The target was a DUF2969 family protein from *Agrilactobacillus fermenti*.

Target sequence: MAKKEQKIDVEVKDISAGETQKFELWIKDSAFATITQISEQRFETQFASQIEPRHFKTLDDAINDALMEYNLHRGS

Starting nanobody, numbered sequentially along the chain: QVQLQESGGGLVQAGGSLRLSCAVSGITDNLYSIYWYRQAPGKQRELVAIIMFNGVLIYADSAKGRFTISRDNTKNTVYLQMDNLKPEDTAVYYCNARWNERPYWGQGTQVTVSS

Predicted complex (target, then binder):
């Protein structure tokens, strides 16, 4: 079966400075998560609604987790 | 060996269009993501658009409504269609593949938008 590309409401804003890669994830006019590259294989996600950050080995995993978290909270 | 080759850059007048290609070789399972970045002279590299391995598309605010990312798995190629180009879009555009927990980079393709 052909894999279909998915349209989502989430936008990314690259807010990197110097050597630090950093991205904000946005829905409309509200930032709900920030992902920071801490090292080559360590990415930290801070959600606006949570105190405790999460850590991932890859940027893909950090982004996927943020999208899943957003969907779960939106659906509750 | 994973290799990425960007193509499709060039000189175009403002308001014009270009389609960039990122040809991917050495990946056996098509389970990779492509991140398009760009870097203008004197500026930091910035993320423009993402097509994730699961088909999710994410755009930067600067690209929204003007750029479209797509994938042709039969050619192992990811495209960035850029419409309504502006002088501020002038940059070297890079594709970054993320596969098997590793990033791979192409050499970049120059896009120059004249006023």
């Amino acid at each position: 079966m052909a894999k279909k590309e998915q349209k989502i409401d989430v936008e990314v804003k690259d807010i990197s400075a110097g050597e630090t890669q950093k991205f904000e994830l946005w829905i409309k006019d509200s930032a709900f998560a920030t992902i920071t590259q801490i090292s080559e294989q360590r990415f930290e996600t801070q959600f606006a609604s949570q105190i405790e950050p999460r850590h991932f080995k890859t940027l893909d995993d950090a982004i996927n987790d943020a999208l899943m978290e957003y969907n779960l909270h939106r659906g509750s | 060996q994973v290799q990425l080759q960007e193509s499709g850059g060039g000189l175009v007048q403002a308001g014009g269009s270009l389609r960039l290609s990122c040809a991917v070789s050495g990946i056996t399972d098509n389970l990779y993501s492509i991140y398009w970045y760009r870097q203008a002279p004197g500026k930091q590299r910035e993320l423009v658009a993402i097509i994730m391995f699961n088909g999710v598309l994410i755009y930067a605010d600067s690209a929204k409504g003007r750029f479209t990312i797509s994938r042709d798995n039969t050619k192992n190629t990811v495209y960035l269609q850029m419409d309504n180009l502006k002088p501020e879009d002038t940059a070297v555009y890079y594709c970054n593949a993320r596969w098997n927990e590793r990033p791979y980079w192409g050499q970049g393709t120059q896009v120059t938008v004249s006023s």

All structures and outcomes came from computation, and none was measured in an experiment.

## Step 1: Ser33 and Ile58

Ser33→Ile in CDR1 was combined with Ile58→Trp in CDR2. The serine had hydrogen-bonded to target Asp60, and the isoleucine had rested against target Glu11 and Val12. The variant ranked far below the starting design, which remained the template. No reliable binding arrangement emerged; either larger side chain might have caused crowding.

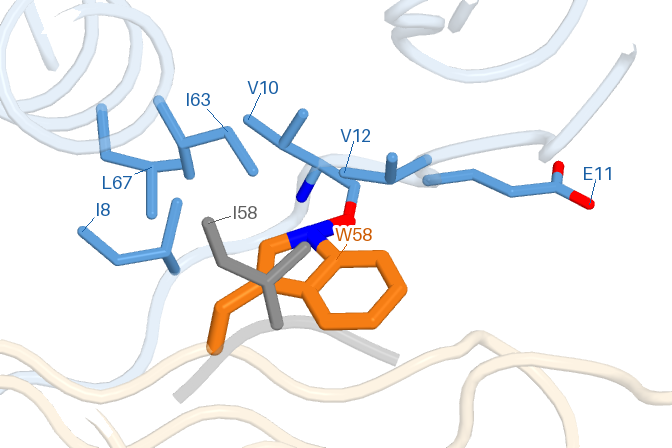
Ile58→Trp near target Glu11, Val12 and Ile63, with the old side chain gray, the new one orange and target residues blue. Here and below, any dashes link polar atoms that lie close in one sampled model; only those that persist from model to model count as bonds in the text.

## Step 2: Val56 and Ile58

Val56→Asp and Ile58→Tyr altered two CDR2 residues, the first touching target Ile8 and the second Glu11 and Val12. Predicted binding was much worse, and the nanobody could not be placed with confidence. A charge beside a hydrophobic residue or a bulky ring may have been responsible.

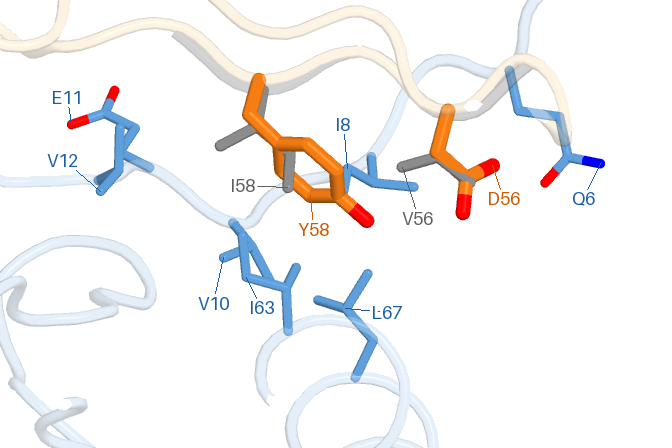
Val56→Asp and Ile58→Tyr, laid onto the template's pose, near target Ile8, Glu11 and Val12.

## Step 3: Glu101

Glu101→Asn replaced a CDR3 residue that lay against target Lys57 and Thr58, forming a salt bridge with the lysine. This design ranked lower. Asparagine touched only Thr58, so the loss of Lys57, with no new partner in exchange, was a plausible cause.

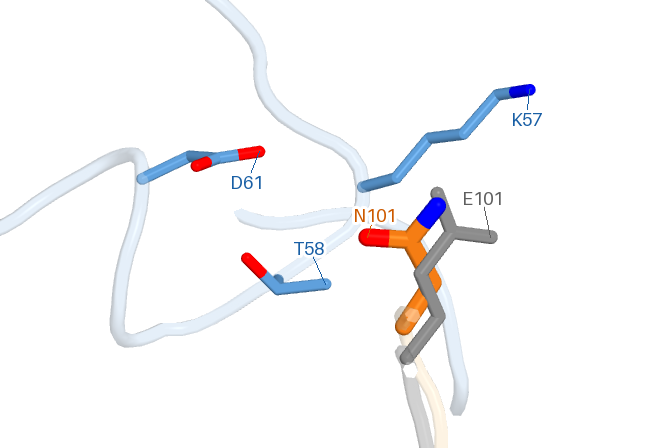
Glu101→Asn with target Lys57, Thr58 and Asp61.

## Step 4: Ile58

Ile58→Val shortened the side chain resting on target Glu11 and Val12. The variant was predicted to bind worse. Valine touched target Val12 and Ile63, but the nanobody shifted, and its Leu47 lost both contact with Val12 and a backbone hydrogen bond to target Asp14. Isoleucine's extra carbon probably helped seat the binder along this strand.

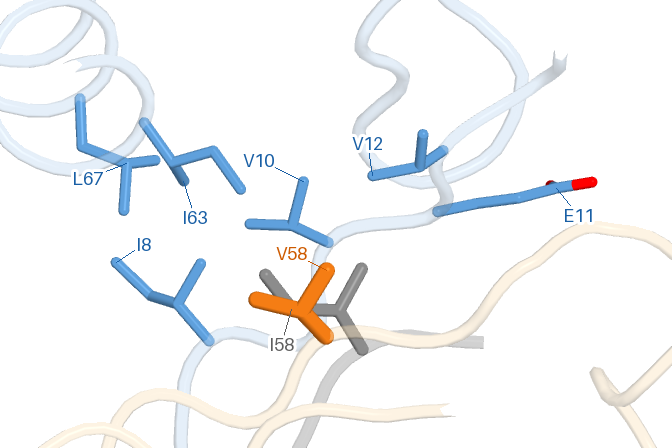
Ile58→Val among target Glu11, Val12 and Ile63.

## Step 5: Arg98

Arg98→Glu reversed the charge of a CDR3 residue touching target Leu59. The result ranked higher and became the template. Glutamate lay against target Asp60, while binder Tyr35 gained a hydrogen bond to that residue's backbone and CDR2 lost contacts with target Glu5 and Gln6. Charge could hardly explain an acid succeeding beside another acid; removing the long arginine may have let the binder settle against the target helix.

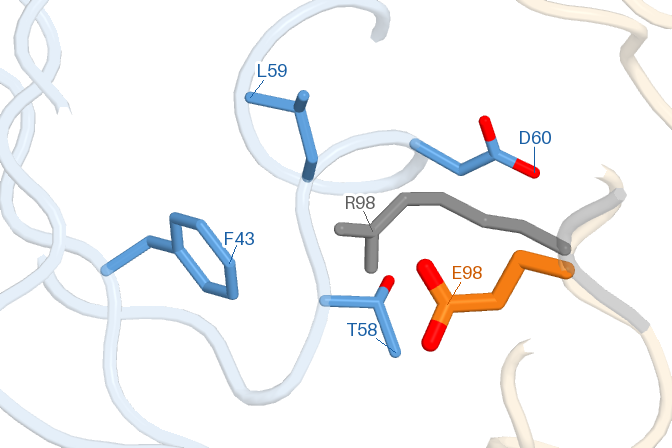
Arg98→Glu beside target Thr58, Leu59 and Asp60.

## Step 6: Tyr35

Tyr35→Arg changed a CDR1 residue that touched target Leu59, Asp60 and Ile63 and hydrogen-bonded to the side chain and backbone of Asp60. The design fell below the template. Arginine kept Leu59 and formed a salt bridge with Asp60, but lost Ile63. A charged group seemed poorly suited to this partly hydrophobic patch, even with an acidic partner.

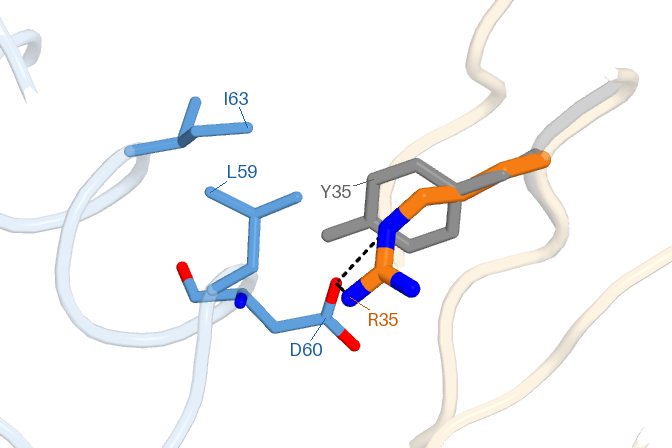
Tyr35→Arg facing target Leu59, Asp60 and Ile63.

## Step 7: Pro103

Pro103→Ala concerned a CDR3 residue with no consistent target contact. The ranking was essentially unchanged, and proline stayed. Alanine made no lasting contact either, suggesting that the loop did not depend on proline's rigidity.

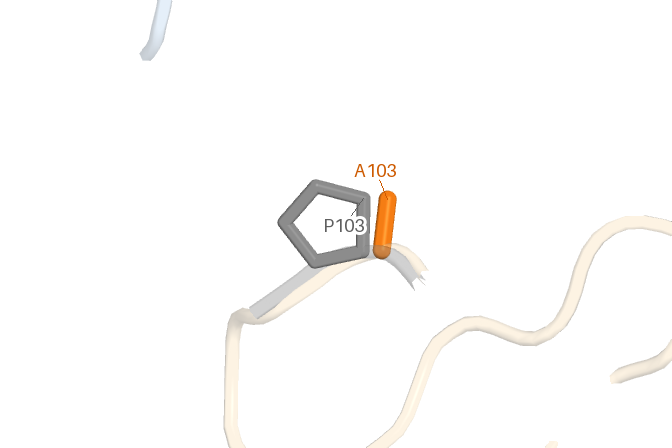
Pro103→Ala, with no target residue near enough to be drawn.

## Step 8: Phe53

Phe53→Arg replaced a CDR2 ring that leaned on target Asn64. Predicted binding improved, and the substitution entered the template. Arginine formed salt bridges with target Asp60 and Asp61, with a further backbone hydrogen bond to Asp60. Matching these neighbouring acids with a long, positive side chain apparently outweighed the hydrogen bonds to Asp60 that binder Ser33 and Tyr35 gave up.

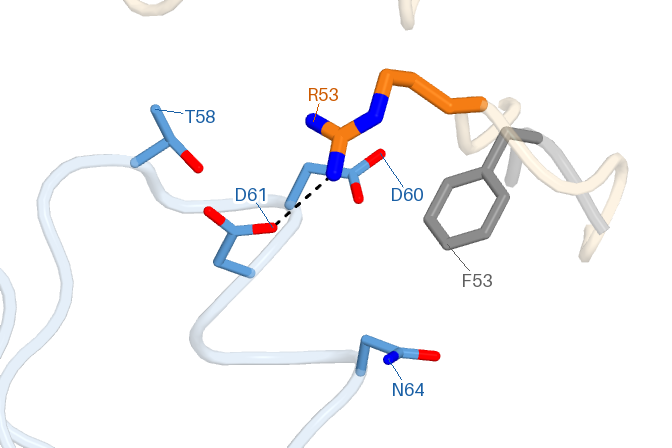
Phe53→Arg near target Asp60, Asp61 and Asn64.

## Step 9: Ser33

Ser33→Tyr enlarged a residue that now only grazed target Asp60. The variant ranked much lower and yielded no dependable model of the complex. There was probably too little room for a ring so close to the helix.

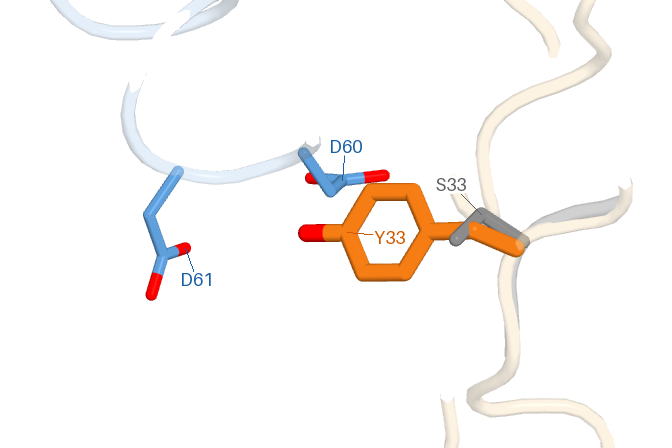
Ser33→Tyr, laid onto the template's pose, beside target Asp60 and Asp61.

## Step 10: Ser33

Ser33→Val made a smaller change at the same light contact with target Asp60. It was predicted to bind worse than the template. Valine pressed against Asp60, while binder Ile58 lost target Glu11 and binder Glu101 stopped packing against target Lys57. Even modest added bulk may have disturbed the fit elsewhere.

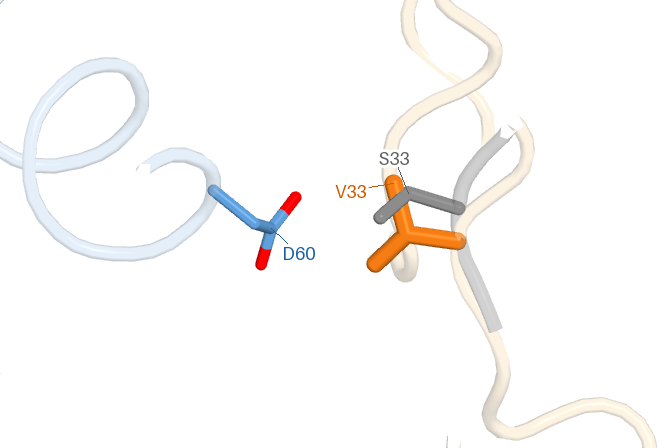
Ser33→Val beside target Asp60.

## Step 11: Glu98

Glu98→Thr removed an acid that, in the current template, touched and hydrogen-bonded to target Thr58 while lying near the like-charged Asp60. The two designs ranked about level, and glutamate was retained. Threonine still touched Thr58. Binder Ser33 and Tyr35 regained hydrogen bonds to Asp60 as Met52 and Arg53 lost contacts with it, an apparently even trade that suggested the negative charge was dispensable.

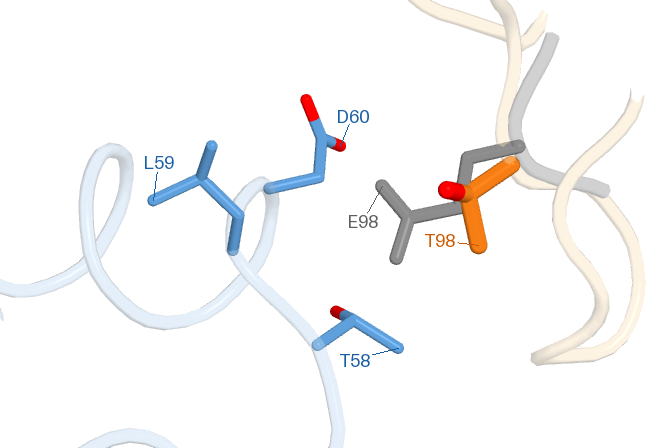
Glu98→Thr with target Thr58, Leu59 and Asp60.

## Step 12: Glu98

Glu98→Asp shortened the side chain bonded to target Thr58 while preserving its charge. A lower ranking followed. Aspartate touched Thr58 without the hydrogen bond. Threonine had lacked that bond too, but had gained others nearby, so the likely fault was a loss without compensation.

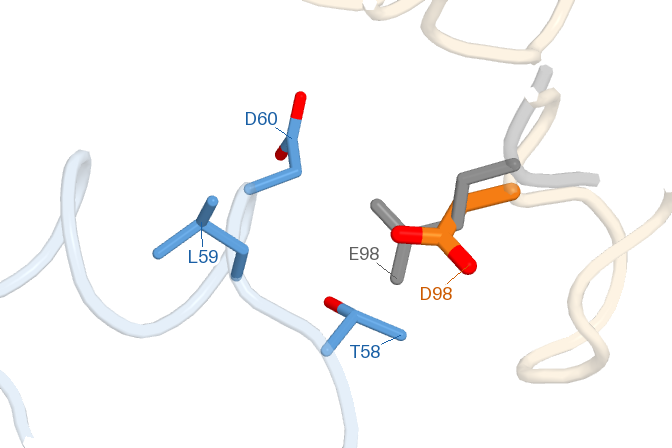
Glu98→Asp with target Thr58, Leu59 and Asp60.

## Step 13: Tyr35 and Val56

Tyr35→Ile was paired with Val56→Ile. The tyrosine had touched target Leu59 and hydrogen-bonded to the Asp60 backbone, while the valine had brushed target Leu67. Together they were predicted to bind better, and both joined the template. Ile35 kept the Leu59 contact, and Ile56 still only brushed Leu67. Binder Glu98 gained packing and a hydrogen bond with Leu59, and framework Arg45 bonded to target Gln21. A compact hydrophobic residue at 35 may have allowed a closer approach, although neither substitution was tested alone.

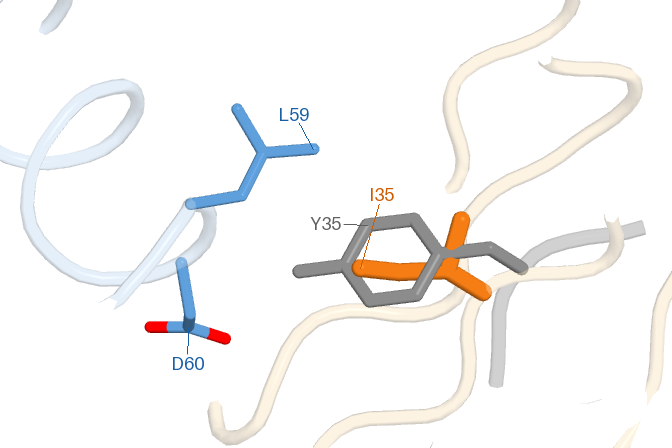
Tyr35→Ile beside target Leu59 and Asp60.

## Step 14: Met52

Met52→Ser trimmed a CDR2 side chain spanning target Asp60, Ile63 and Asn64. The variant ranked lower. Serine hydrogen-bonded to Asp60 and Asn64 but no longer reached Ile63. Polar bonds, which compete with water, probably could not replace methionine's broad cover of the helix.

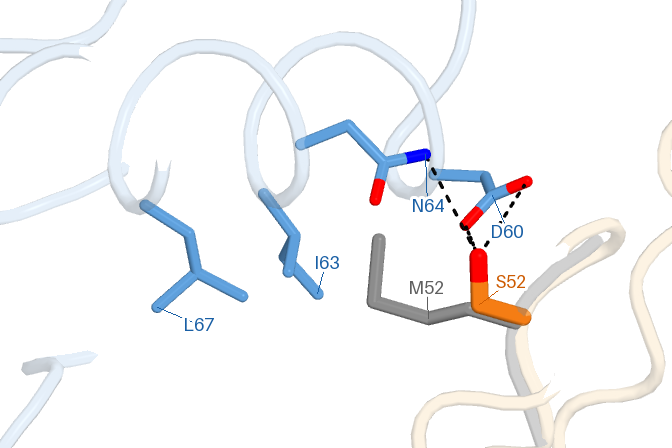
Met52→Ser against target Asp60, Ile63 and Asn64.

## Step 15: Glu101

Glu101→Thr removed a residue that formed a salt bridge with target Lys57 but also sat near the negative charge of target Asp61. Predicted binding hardly changed, and the template stood. Unlike asparagine earlier, threonine stayed against Lys57, and it added a backbone hydrogen bond to target Gln41. That bond and reduced repulsion may have offset the missing salt bridge.

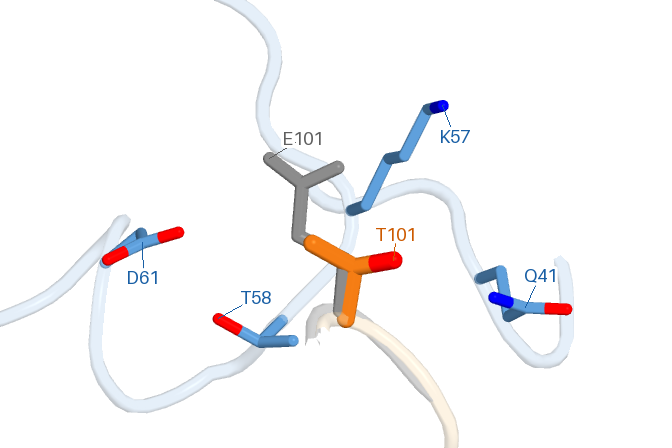
Glu101→Thr among target Gln41, Lys57 and Asp61.

## Step 16: Asn54

Asn54→Met altered a CDR2 residue in marginal contact with target Asn64. It ranked alongside the template and was not adopted. Methionine merely skimmed target Lys4, so the position seemed to contribute little with either side chain.

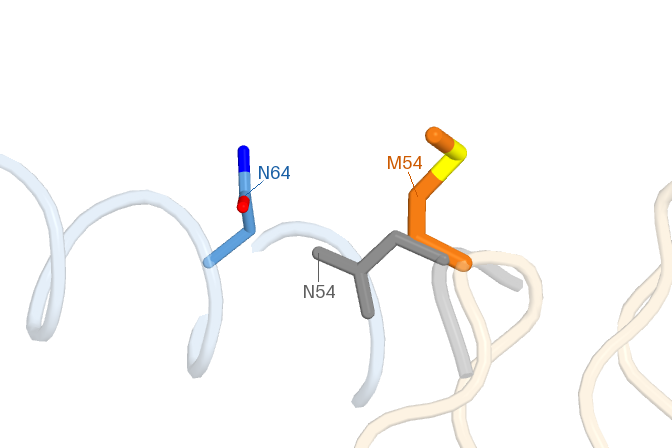
Asn54→Met near target Asn64.

## Step 17: Glu98 and Arg102

Glu98→Gln and Arg102→Lys were made together in CDR3. Glutamate had touched target Thr58 and Leu59 and hydrogen-bonded to the backbone of Leu59 and Asp60; arginine had grazed target Gln41. The pair was predicted to bind worse. Gln98 touched Asp60 without those bonds, and Lys102 remained peripheral. Binder Arg45 and Arg53 each lost a hydrogen bond as well. The change at 98 looked the likelier cause, but it was not isolated.

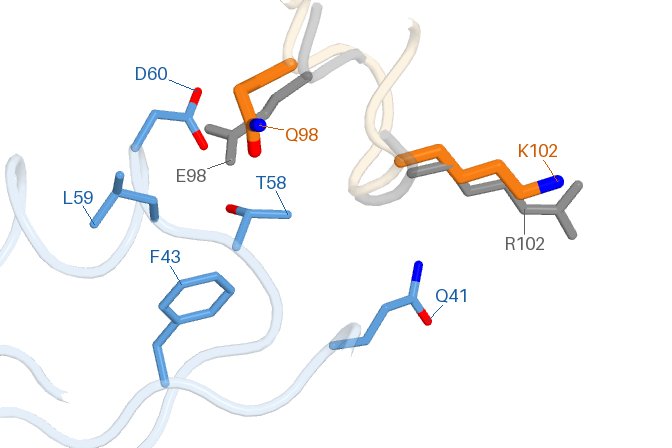
Glu98→Gln and Arg102→Lys near target Gln41, Thr58, Leu59 and Asp60.

## Step 18: Glu98

Glu98→His put a ring in place of the side chain bonded to the backbone of target Leu59 and Asp60. The design ranked far lower. Histidine touched only target Thr58, and binder Arg53 lost its backbone hydrogen bond to Asp60. The first turn of a helix exposes backbone NH groups that suit a carboxylate, and the stiff ring may have both missed these and fitted badly.

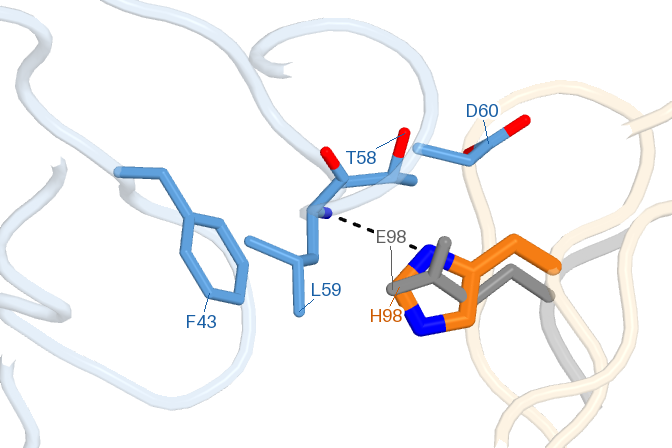
Glu98→His near target Thr58, Leu59 and Asp60.

## Step 19: Ser33

Ser33→Asn placed a larger polar group where serine lay against target Asp60. Predicted binding fell sharply, and no trustworthy placement was found. Since polar and nonpolar replacements had both fared poorly, limited space was the simplest explanation.

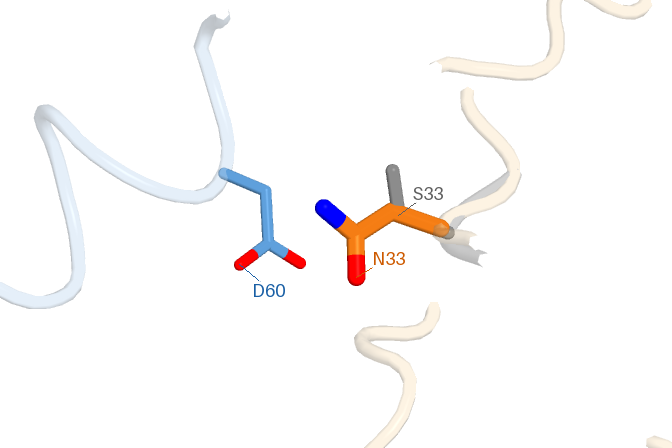
Ser33→Asn, laid onto the template's pose, beside target Asp60.

## The resulting design

The best design was the template from step 13, carrying Tyr35→Ile, Phe53→Arg, Val56→Ile and Arg98→Glu. It ranked far above the starting nanobody, and its interface was modelled with confidence.

Final sequence: QVQLQESGGGLVQAGGSLRLSCAVSGITDNLYSIIWYRQAPGKQRELVAIIMRNGILIYADSAKGRFTISRDNTKNTVYLQMDNLKPEDTAVYYCNAEWNERPYWGQGTQVTVSS

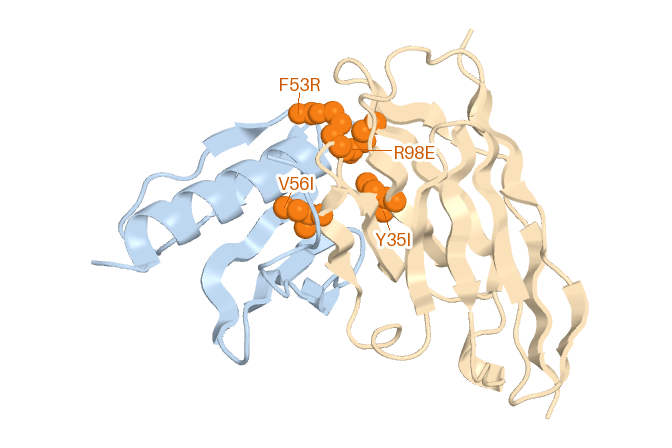
The whole final complex, with the target pale blue, the binder pale orange and the side chains that differ from the start as orange spheres.

## What the predictions favored

Along the target helix, the predictions favored a positive side chain at binder position 53 to meet Asp60 and Asp61, and methionine at 52 to cover Ile63. Small serine suited position 33. Isoleucine at 35, introduced together with Ile56, supplied a hydrophobic contact with target Leu59. At 98, glutamate bonded to the backbone at the start of the helix, although threonine had matched it in an earlier template. At 101, glutamate and threonine served comparably against target Lys57.

Along the target strand, binder Ile58 bridged Val10, Glu11 and Val12 to the helix's Ile63. Around it, binder Leu47, Tyr59 and Asp61 made backbone hydrogen bonds to target Asp14 or Val12, and binder Lys64 paired with target Asp9 and Glu11; these four binder residues were never varied.

The predictions argued against enlarging position 33, shortening 52 or 58, and placing arginine at 35, asparagine at 101, or arginine, aspartate or histidine at 98. Aromatic residues at 58 and glutamine at 98 were also suspect, though tested only in combinations. An added salt bridge or hydrogen bond did not ensure better predicted binding when it came at the expense of hydrophobic packing.